# A nanobody against ribosomal silencing factor RsfS

The target was ribosomal silencing factor RsfS from Eubacterium.

Target sequence: MDLISKIEMISNALEDRKGYDIKKLDVRNVSPMCDAFVIVSGSNKNQLQALCDAVEEVCSDNGIKLKEREGRAESGWILLDYSDIIVHIFSSEMREFYNLDHTWKDASIIA

Starting nanobody, numbered sequentially along the chain: QVQLQESGGGLVQPGGSLRLSCAASGTDLTLLLMGWYRQAPGKERELVASIVSDGRTHYAESVEGRFTISRDNVKNTLYLQMNSLKPEDTAMYYCRDYQYMSWGQGTQVTVSS

Here is the predicted structure of the unmutated complex.
Amino acid sequence: MDLISKIEMISNALEDRKGYDIKKLDVRNVSPMCDAFVIVSGSNKNQLQALCDAVEEVCSDNGIKLKEREGRAESGWILLDYSDIIVHIFSSEMREFYNLDHTWKDASIIA
Amino acid sequence: QVQLQESGGGLVQPGGSLRLSCAASGTDLTLLLMGWYRQAPGKERELVASIVSDGRTHYAESVEGRFTISRDNVKNTLYLQMNSLKPEDTAMYYCRDYQYMSWGQGTQVTVSS
Repeated sequence: MDLISKIEMISNALEDRKGYDIKKLDVRNVSPMCDAFVIVSGSNKNQLQALCDAVEEVCSDNGIKLKEREGRAESGWILLDYSDIIVHIFSSEMREFYNLDHTWKDASIIA
Repeated sequence: QVQLQESGGGLVQPGGSLRLSCAASGTDLTLLLMGWYRQAPGKERELVASIVSDGRTHYAESVEGRFTISRDNVKNTLYLQMNSLKPEDTAMYYCRDYQYMSWGQGTQVTVSS
């Protein structure tokens, strides 16, 4: 499955679980280890966990292997490393603090 | 690619202090977001502190007020000053980089009388 198709599949799973403010960044200019970030916000720790579970389920169902999971819903930041795609699941507070789309300002937005 | 090397761990009494260092080496380094994680035996690795290249910092509640993260962007070195150490701070401490998705090898911190 090509990169754009993986990003859309992940994005759709996040939308289905009411994730919001979904951003897709091409980070190839700024990271040699991955190609894209998918960034999403959730309203509470239960929703952060549900977003995480939805991504893991859809990726597993399509033979896309999780390399590493980092963080916890109660910390407000979960990171899912799928090698070419890194999924960042944030509470609103942590989303605003890290502000990855500004911090990685040399990255391109994927429509 | 980047390599991360932690140092400064050791055995310390409760109430003591340690300073951890993480030296980053590699070609063409641009390190935007870094952090310290720790893992106690039988537990999941947890974020302790993070720092953005512009100086913004975040701390886990369990260490806030006792630990201070800092970085030297010229030397590409990340630091963790750990004060008022408690037995529950005992863990392997890892340096994390989110630009290259790299982990250090870890440095052991043991707080015991």

All structures and binding effects described here were computed, not measured.

## CDR3 and its neighbouring loops

Round 1 made the change Tyr98Phe in the binder's CDR3, where the tyrosine had rested against target Trp77 and Leu79. Put simply, the change made the binder stick less tightly in the prediction. No reliable pose emerged, so the contacts could not show why losing the hydroxyl mattered. The starting design remained the reference, the best design so far.

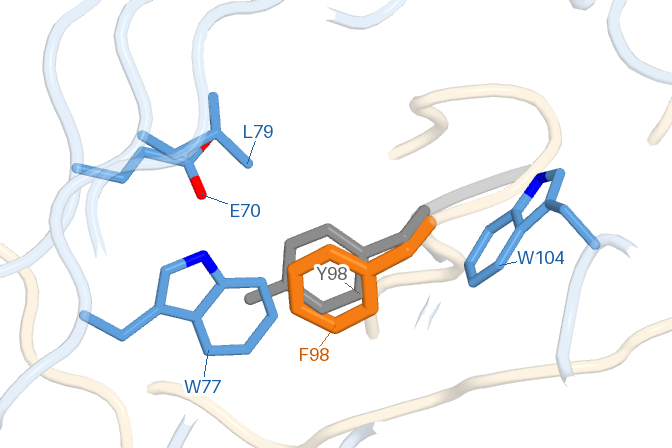
Tyr98Phe near target Trp77 and Leu79, with the old side chain in gray, the new one in orange and target residues in blue. In every panel, a dashed line is a polar contact in that particular model; the text goes by what most predictions agree on, which may be fewer bonds.

Round 2 combined Thr57Ser + Tyr98Phe + Tyr100Lys + Ser102Ile. Binder Thr57, in CDR2, had grazed target Phe97. In CDR3, Tyr98 had met target Trp77 and Leu79, Tyr100 had lain against target Pro32, and Ser102 had no lasting partner. The set was a predicted improvement and became the reference. Ser57 and Phe98 kept the old contacts, Lys100 made a backbone hydrogen bond to target Ser31, and Ile102 took over Pro32. Isoleucine suits a nonpolar proline ring, but no single change could be credited.

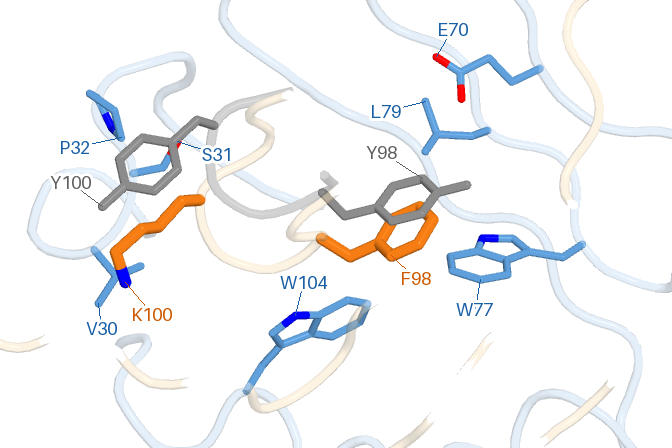
Tyr98Phe and Tyr100Lys, with target Ser31, Pro32, Trp77 and Leu79.

Round 3 tried Leu32Asp in CDR1, where the leucine had touched target Thr103. Predicted binding moved upward, and the change was kept. Asp32 had no persistent partner, so contacts did not explain the gain. A carboxylate may have suited a water-exposed site near target Lys105, although no salt bridge was seen.

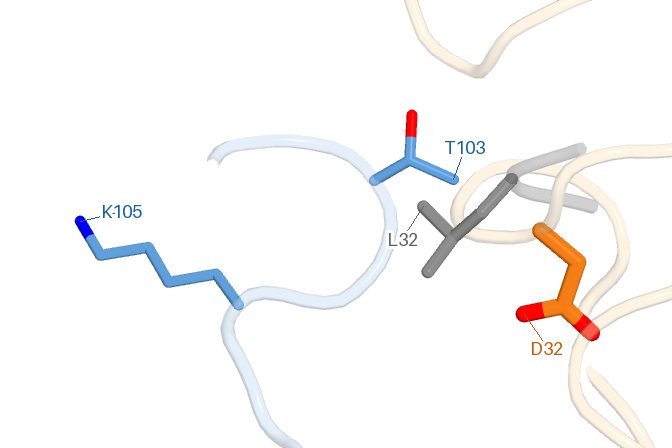
Leu32Asp beside target Thr103 and Lys105.

Round 4 tested Lys100Tyr, replacing a lysine whose backbone was hydrogen-bonded to target Ser31. After this change, the binder was expected to bind more loosely, and the reference stood. Tyr100 kept that bond and added contact with target Val30. The lost positive charge may have mattered more than the added packing, since the target is acidic overall.

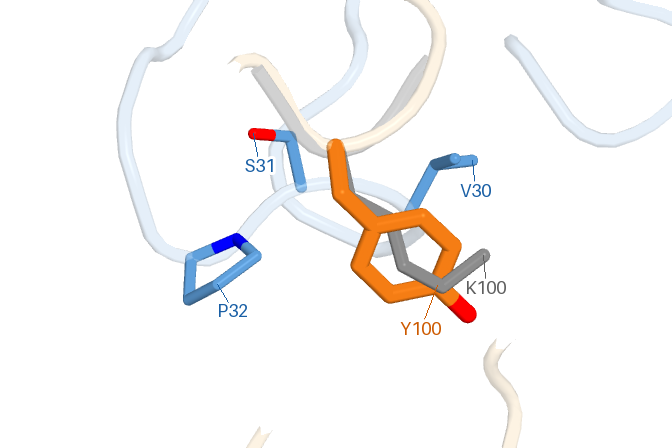
Lys100Tyr beside target Val30, Ser31 and Pro32.

## Around target Glu70, Trp77 and Phe97

Round 5 introduced Arg96Leu in CDR3, where the arginine had formed a salt bridge with target Glu70. The modelled binder stuck far less tightly, and the change was dropped. No dependable pose was found. Leucine cannot pair with a carboxylate, so Glu70 had probably lost a partner that helped position the binder.

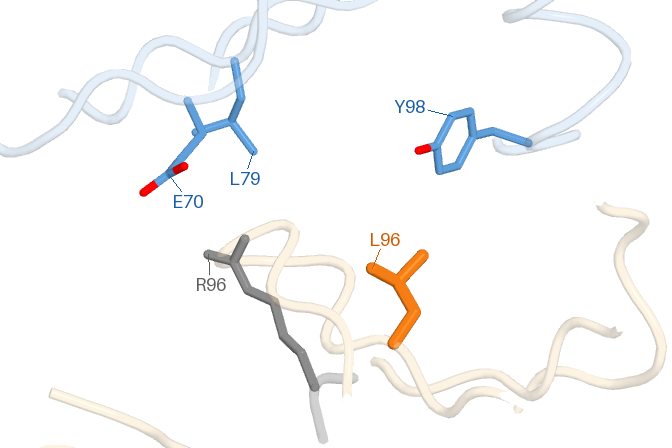
Arg96Leu near target Glu70, Leu79 and Tyr98.

Round 6 examined Leu33Val in CDR1. The leucine had nestled among target Trp77, Tyr98 and Trp104. In the prediction this was a neutral change, and it was not adopted. Val33 kept target Tyr98 and exchanged both tryptophans for target Leu100, while binder Val52 gained target Phe97. One set of nonpolar contacts apparently made up for the other.

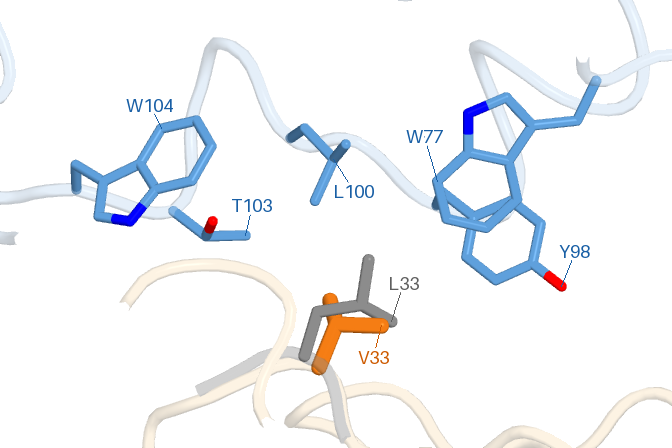
Leu33Val among target Trp77, Tyr98, Leu100 and Trp104.

Round 7 paired Arg56Thr + Gln99Leu. Arg56, in CDR2, had lain against target Phe97 and hydrogen-bonded to its backbone, while Gln99, in CDR3, had touched target Val30 and Trp104. Computed binding went sharply downward, and the reference was unchanged. The variant had no convincing pose. Threonine lacks arginine's reach and leucine lacks glutamine's polar tip, but their effects could not be separated.

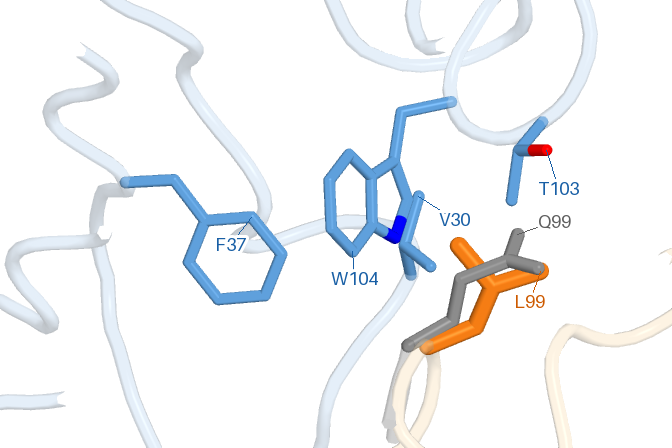
Gln99Leu near target Val30 and Trp104, with the variant laid onto the earlier design's pose.

Round 8 made the change Leu33Pro, again replacing the leucine among target Trp77, Tyr98 and Trp104. Afterwards the binder was predicted to bind tighter, and it became the reference. Pro33 touched target Leu100, and the binder's Leu31, Val52 and Phe98 gained target Trp104, Phe97 and Tyr98, respectively. Some contacts vanished, including the hydrogen bond from binder Arg56. Valine had also reached Leu100 without benefit, so proline's advantage may have come from restraining the CDR1 backbone.

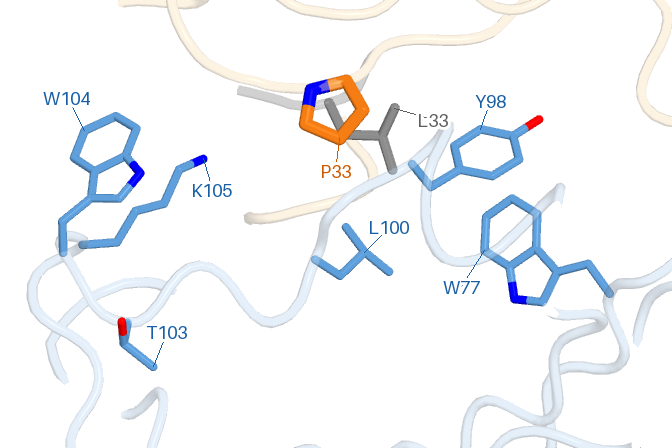
Leu33Pro among target Trp77, Tyr98, Leu100 and Trp104.

## The target's Val30 to Met33 loop and other sites

Round 9 combined Pro33Leu + Val52Ile + Lys100Tyr + Ile102Ser. Binder Pro33 had touched target Leu100, and Val52, in CDR2, had met target Phe97 and Tyr98. Lys100 had bonded through its backbone to target Ser31, and Ile102 had covered target Pro32 and Met33. The set made the binder stick far less tightly in the model and was discarded. Leu33 returned to target Trp77 and Tyr98, Ile52 kept only Phe97, Tyr100 kept the backbone bond, and Ser102 lost both partners. Earlier single changes had favored Pro33 over leucine and Lys100 over tyrosine, so several penalties probably accumulated.

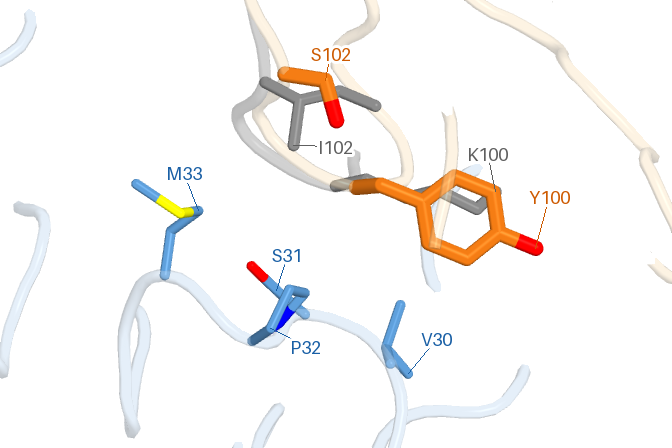
Lys100Tyr and Ile102Ser beside target Val30, Ser31, Pro32 and Met33.

Round 10 tried Arg96Asn, replacing the binder's salt-bridge partner for target Glu70. This was a large predicted setback, and Arg96 stayed. No trustworthy pose was obtained. Asparagine is polar, but short and uncharged. Together with the leucine result, this suggested that Glu70 called for positive charge and reach, beyond mere polarity.

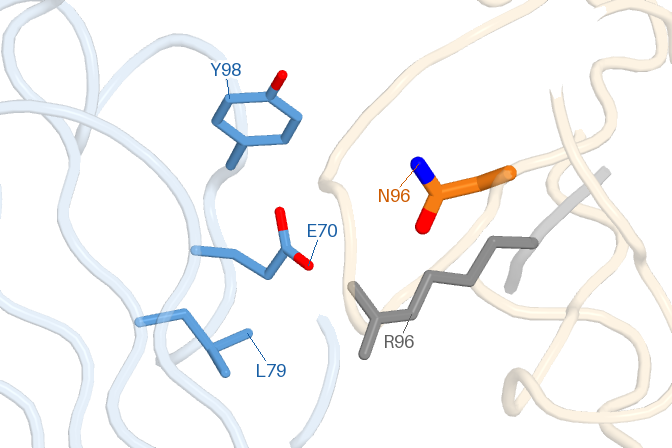
Arg96Asn near target Glu70, Leu79 and Tyr98.

Round 11 paired Ser57Asp + Lys100Arg. Binder Ser57 had only brushed target Phe97, and Lys100 had held its backbone bond to target Ser31. Predicted binding moved in neither direction, and the reference was retained. Asp57 stayed at the fringe. Arg100 kept the bond, leaned on target Val30 and hydrogen-bonded to its backbone, while binder Ile102 lost target Met33. Either basic residue seemed acceptable at position 100, although the two changes could have offset each other.

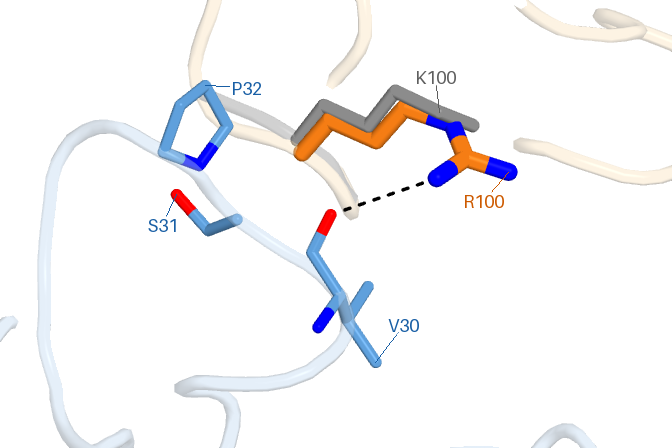
Lys100Arg beside target Val30, Ser31 and Pro32.

## CDR1, CDR2 and CDR3 around the target's aromatic residues

Round 12 tested Asp32Tyr, at a CDR1 position with no lasting target contact. After the change, the binder was expected to bind more loosely, so Asp32 was kept. Tyr32 found no partner either, and the binder's Leu31 and Met101 lost target Trp104 and Ile86, respectively. With leucine also less favored, this position appeared to prefer a small or acidic side chain, perhaps through indirect effects.

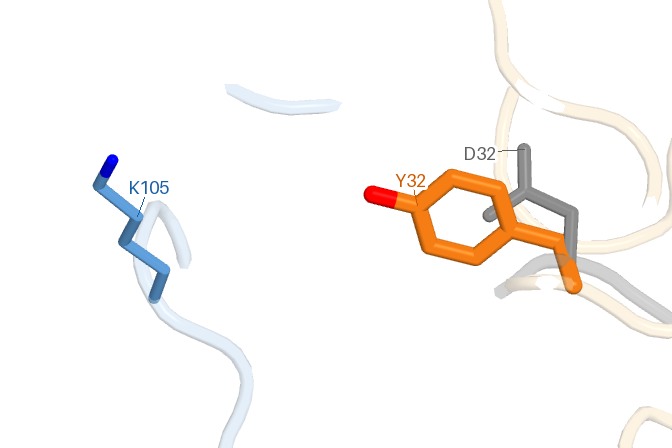
Asp32Tyr near target Lys105.

Round 13 examined Gln99His in CDR3, where the glutamine had rested on target Val30. Put simply, the modelled binder stuck about as before, and the reference did not change. His99 lay against target Trp104 instead. Histidine is also polar and similar in size, and it seemed to trade one contact for another of similar worth.

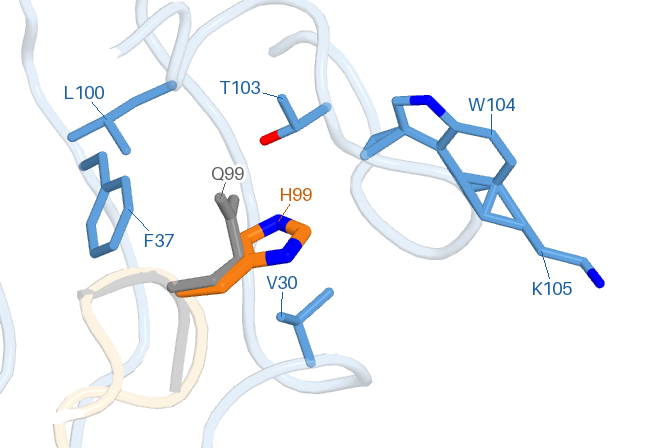
Gln99His near target Val30 and Trp104.

Round 14 joined Leu29Ser + Phe98Leu. Leu29, in CDR1, had no regular target partner, while binder Phe98 had pressed against target Trp77 and Tyr98. The pair was a computed improvement and became the reference. Ser29 remained out of contact and Leu98 kept both aromatic partners, while binder Leu31 and Met101 lost target Trp104 and Ile86. The contacts did not account for the gain. Leucine may have fitted the aromatic rings better, or serine may have suited an exposed site.

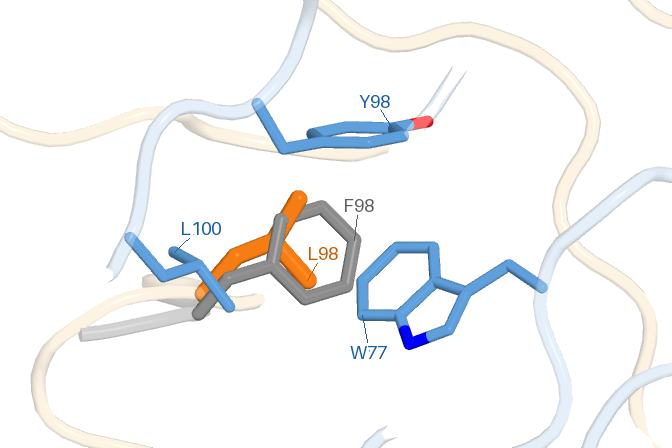
Phe98Leu near target Trp77, Tyr98 and Leu100.

Round 15 introduced Leu98Arg, replacing the binder's leucine against target Trp77 and Tyr98. Predicted binding fell steeply, and Leu98 was retained. The variant yielded no credible pose. Arginine can stack on aromatic rings, but burying its charge in this largely nonpolar patch, close to binder Arg96, was probably too costly.

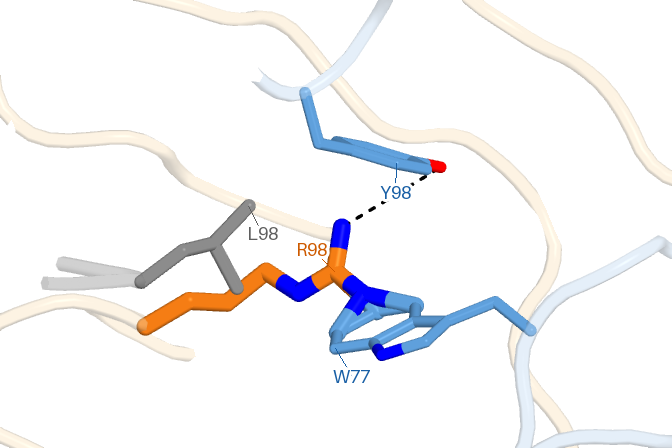
Leu98Arg near target Trp77 and Tyr98.

Round 16 paired Val52Ala + Lys100Asn. Binder Val52 had touched target Phe97 and Tyr98, and Lys100 had made the backbone bond to target Ser31. After these changes, the binder was predicted to bind more loosely, and the reference stood. Ala52 reached only Phe97. Asn100 kept the bond and lay against target Val30 and Ser31, while binder Met101 gained target Ile86 and His88. Reduced packing at position 52, lost charge at position 100, or both could have been responsible.

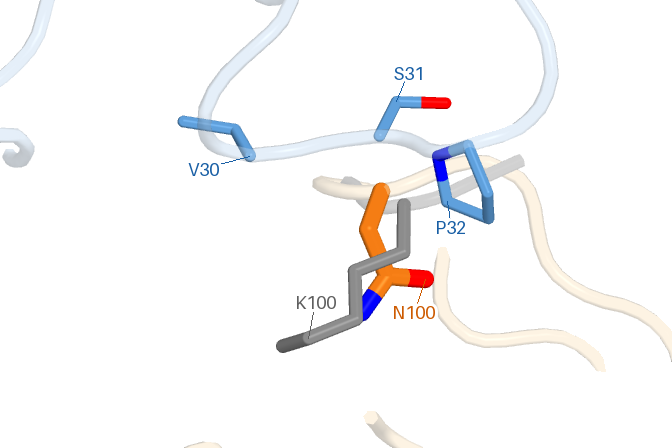
Lys100Asn beside target Val30, Ser31 and Pro32.

## What the target wants from a binder

The best design came from round 14 and carried Leu29Ser + Leu32Asp + Leu33Pro + Thr57Ser + Tyr98Leu + Tyr100Lys + Ser102Ile. It was predicted to bind far better than the starting nanobody, with a confidently modelled interface.

Final sequence: QVQLQESGGGLVQPGGSLRLSCAASGTDSTLDPMGWYRQAPGKERELVASIVSDGRSHYAESVEGRFTISRDNVKNTLYLQMNSLKPEDTAMYYCRDLQKMIWGQGTQVTVSS

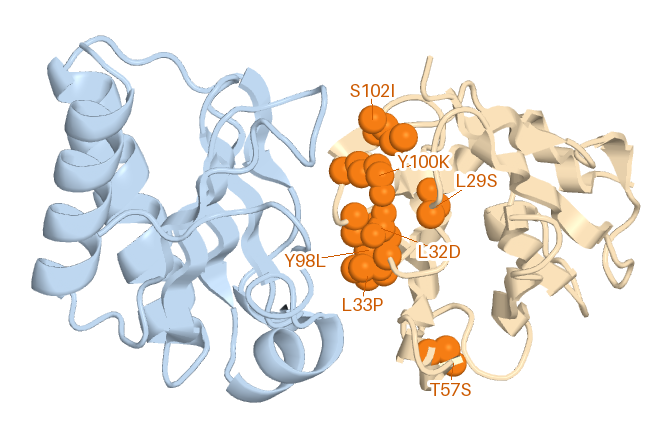
The whole final complex, with the target in pale blue, the binder in pale orange and side chains that differ from the start as orange spheres.

The predictions favored a salt bridge flanked by nonpolar packing. In the binder's CDR3, Arg96 paired with target Glu70, Leu98 met target Trp77 and Tyr98, Met101 met target Phe37 and Leu79, and Ile102 covered target Pro32 and Met33. Position 99 accommodated glutamine or histidine near target Trp104. Position 100 did best with a basic side chain, although its bond to target Ser31 came from the backbone.

In CDR2, Val52, Arg56 and His58 gathered around target Phe97, and Ser50 hydrogen-bonded to target Tyr98, though none was tested alone. In CDR1, the models preferred proline at position 33, against target Leu100, and aspartate at position 32.

The predictions argued most strongly against removing the charge at binder position 96, placing arginine at 98, or replacing Arg56 and Gln99 together. They also disfavored bulky residues at 32 and tyrosine at 100, where added contact did not bring tighter modelled binding.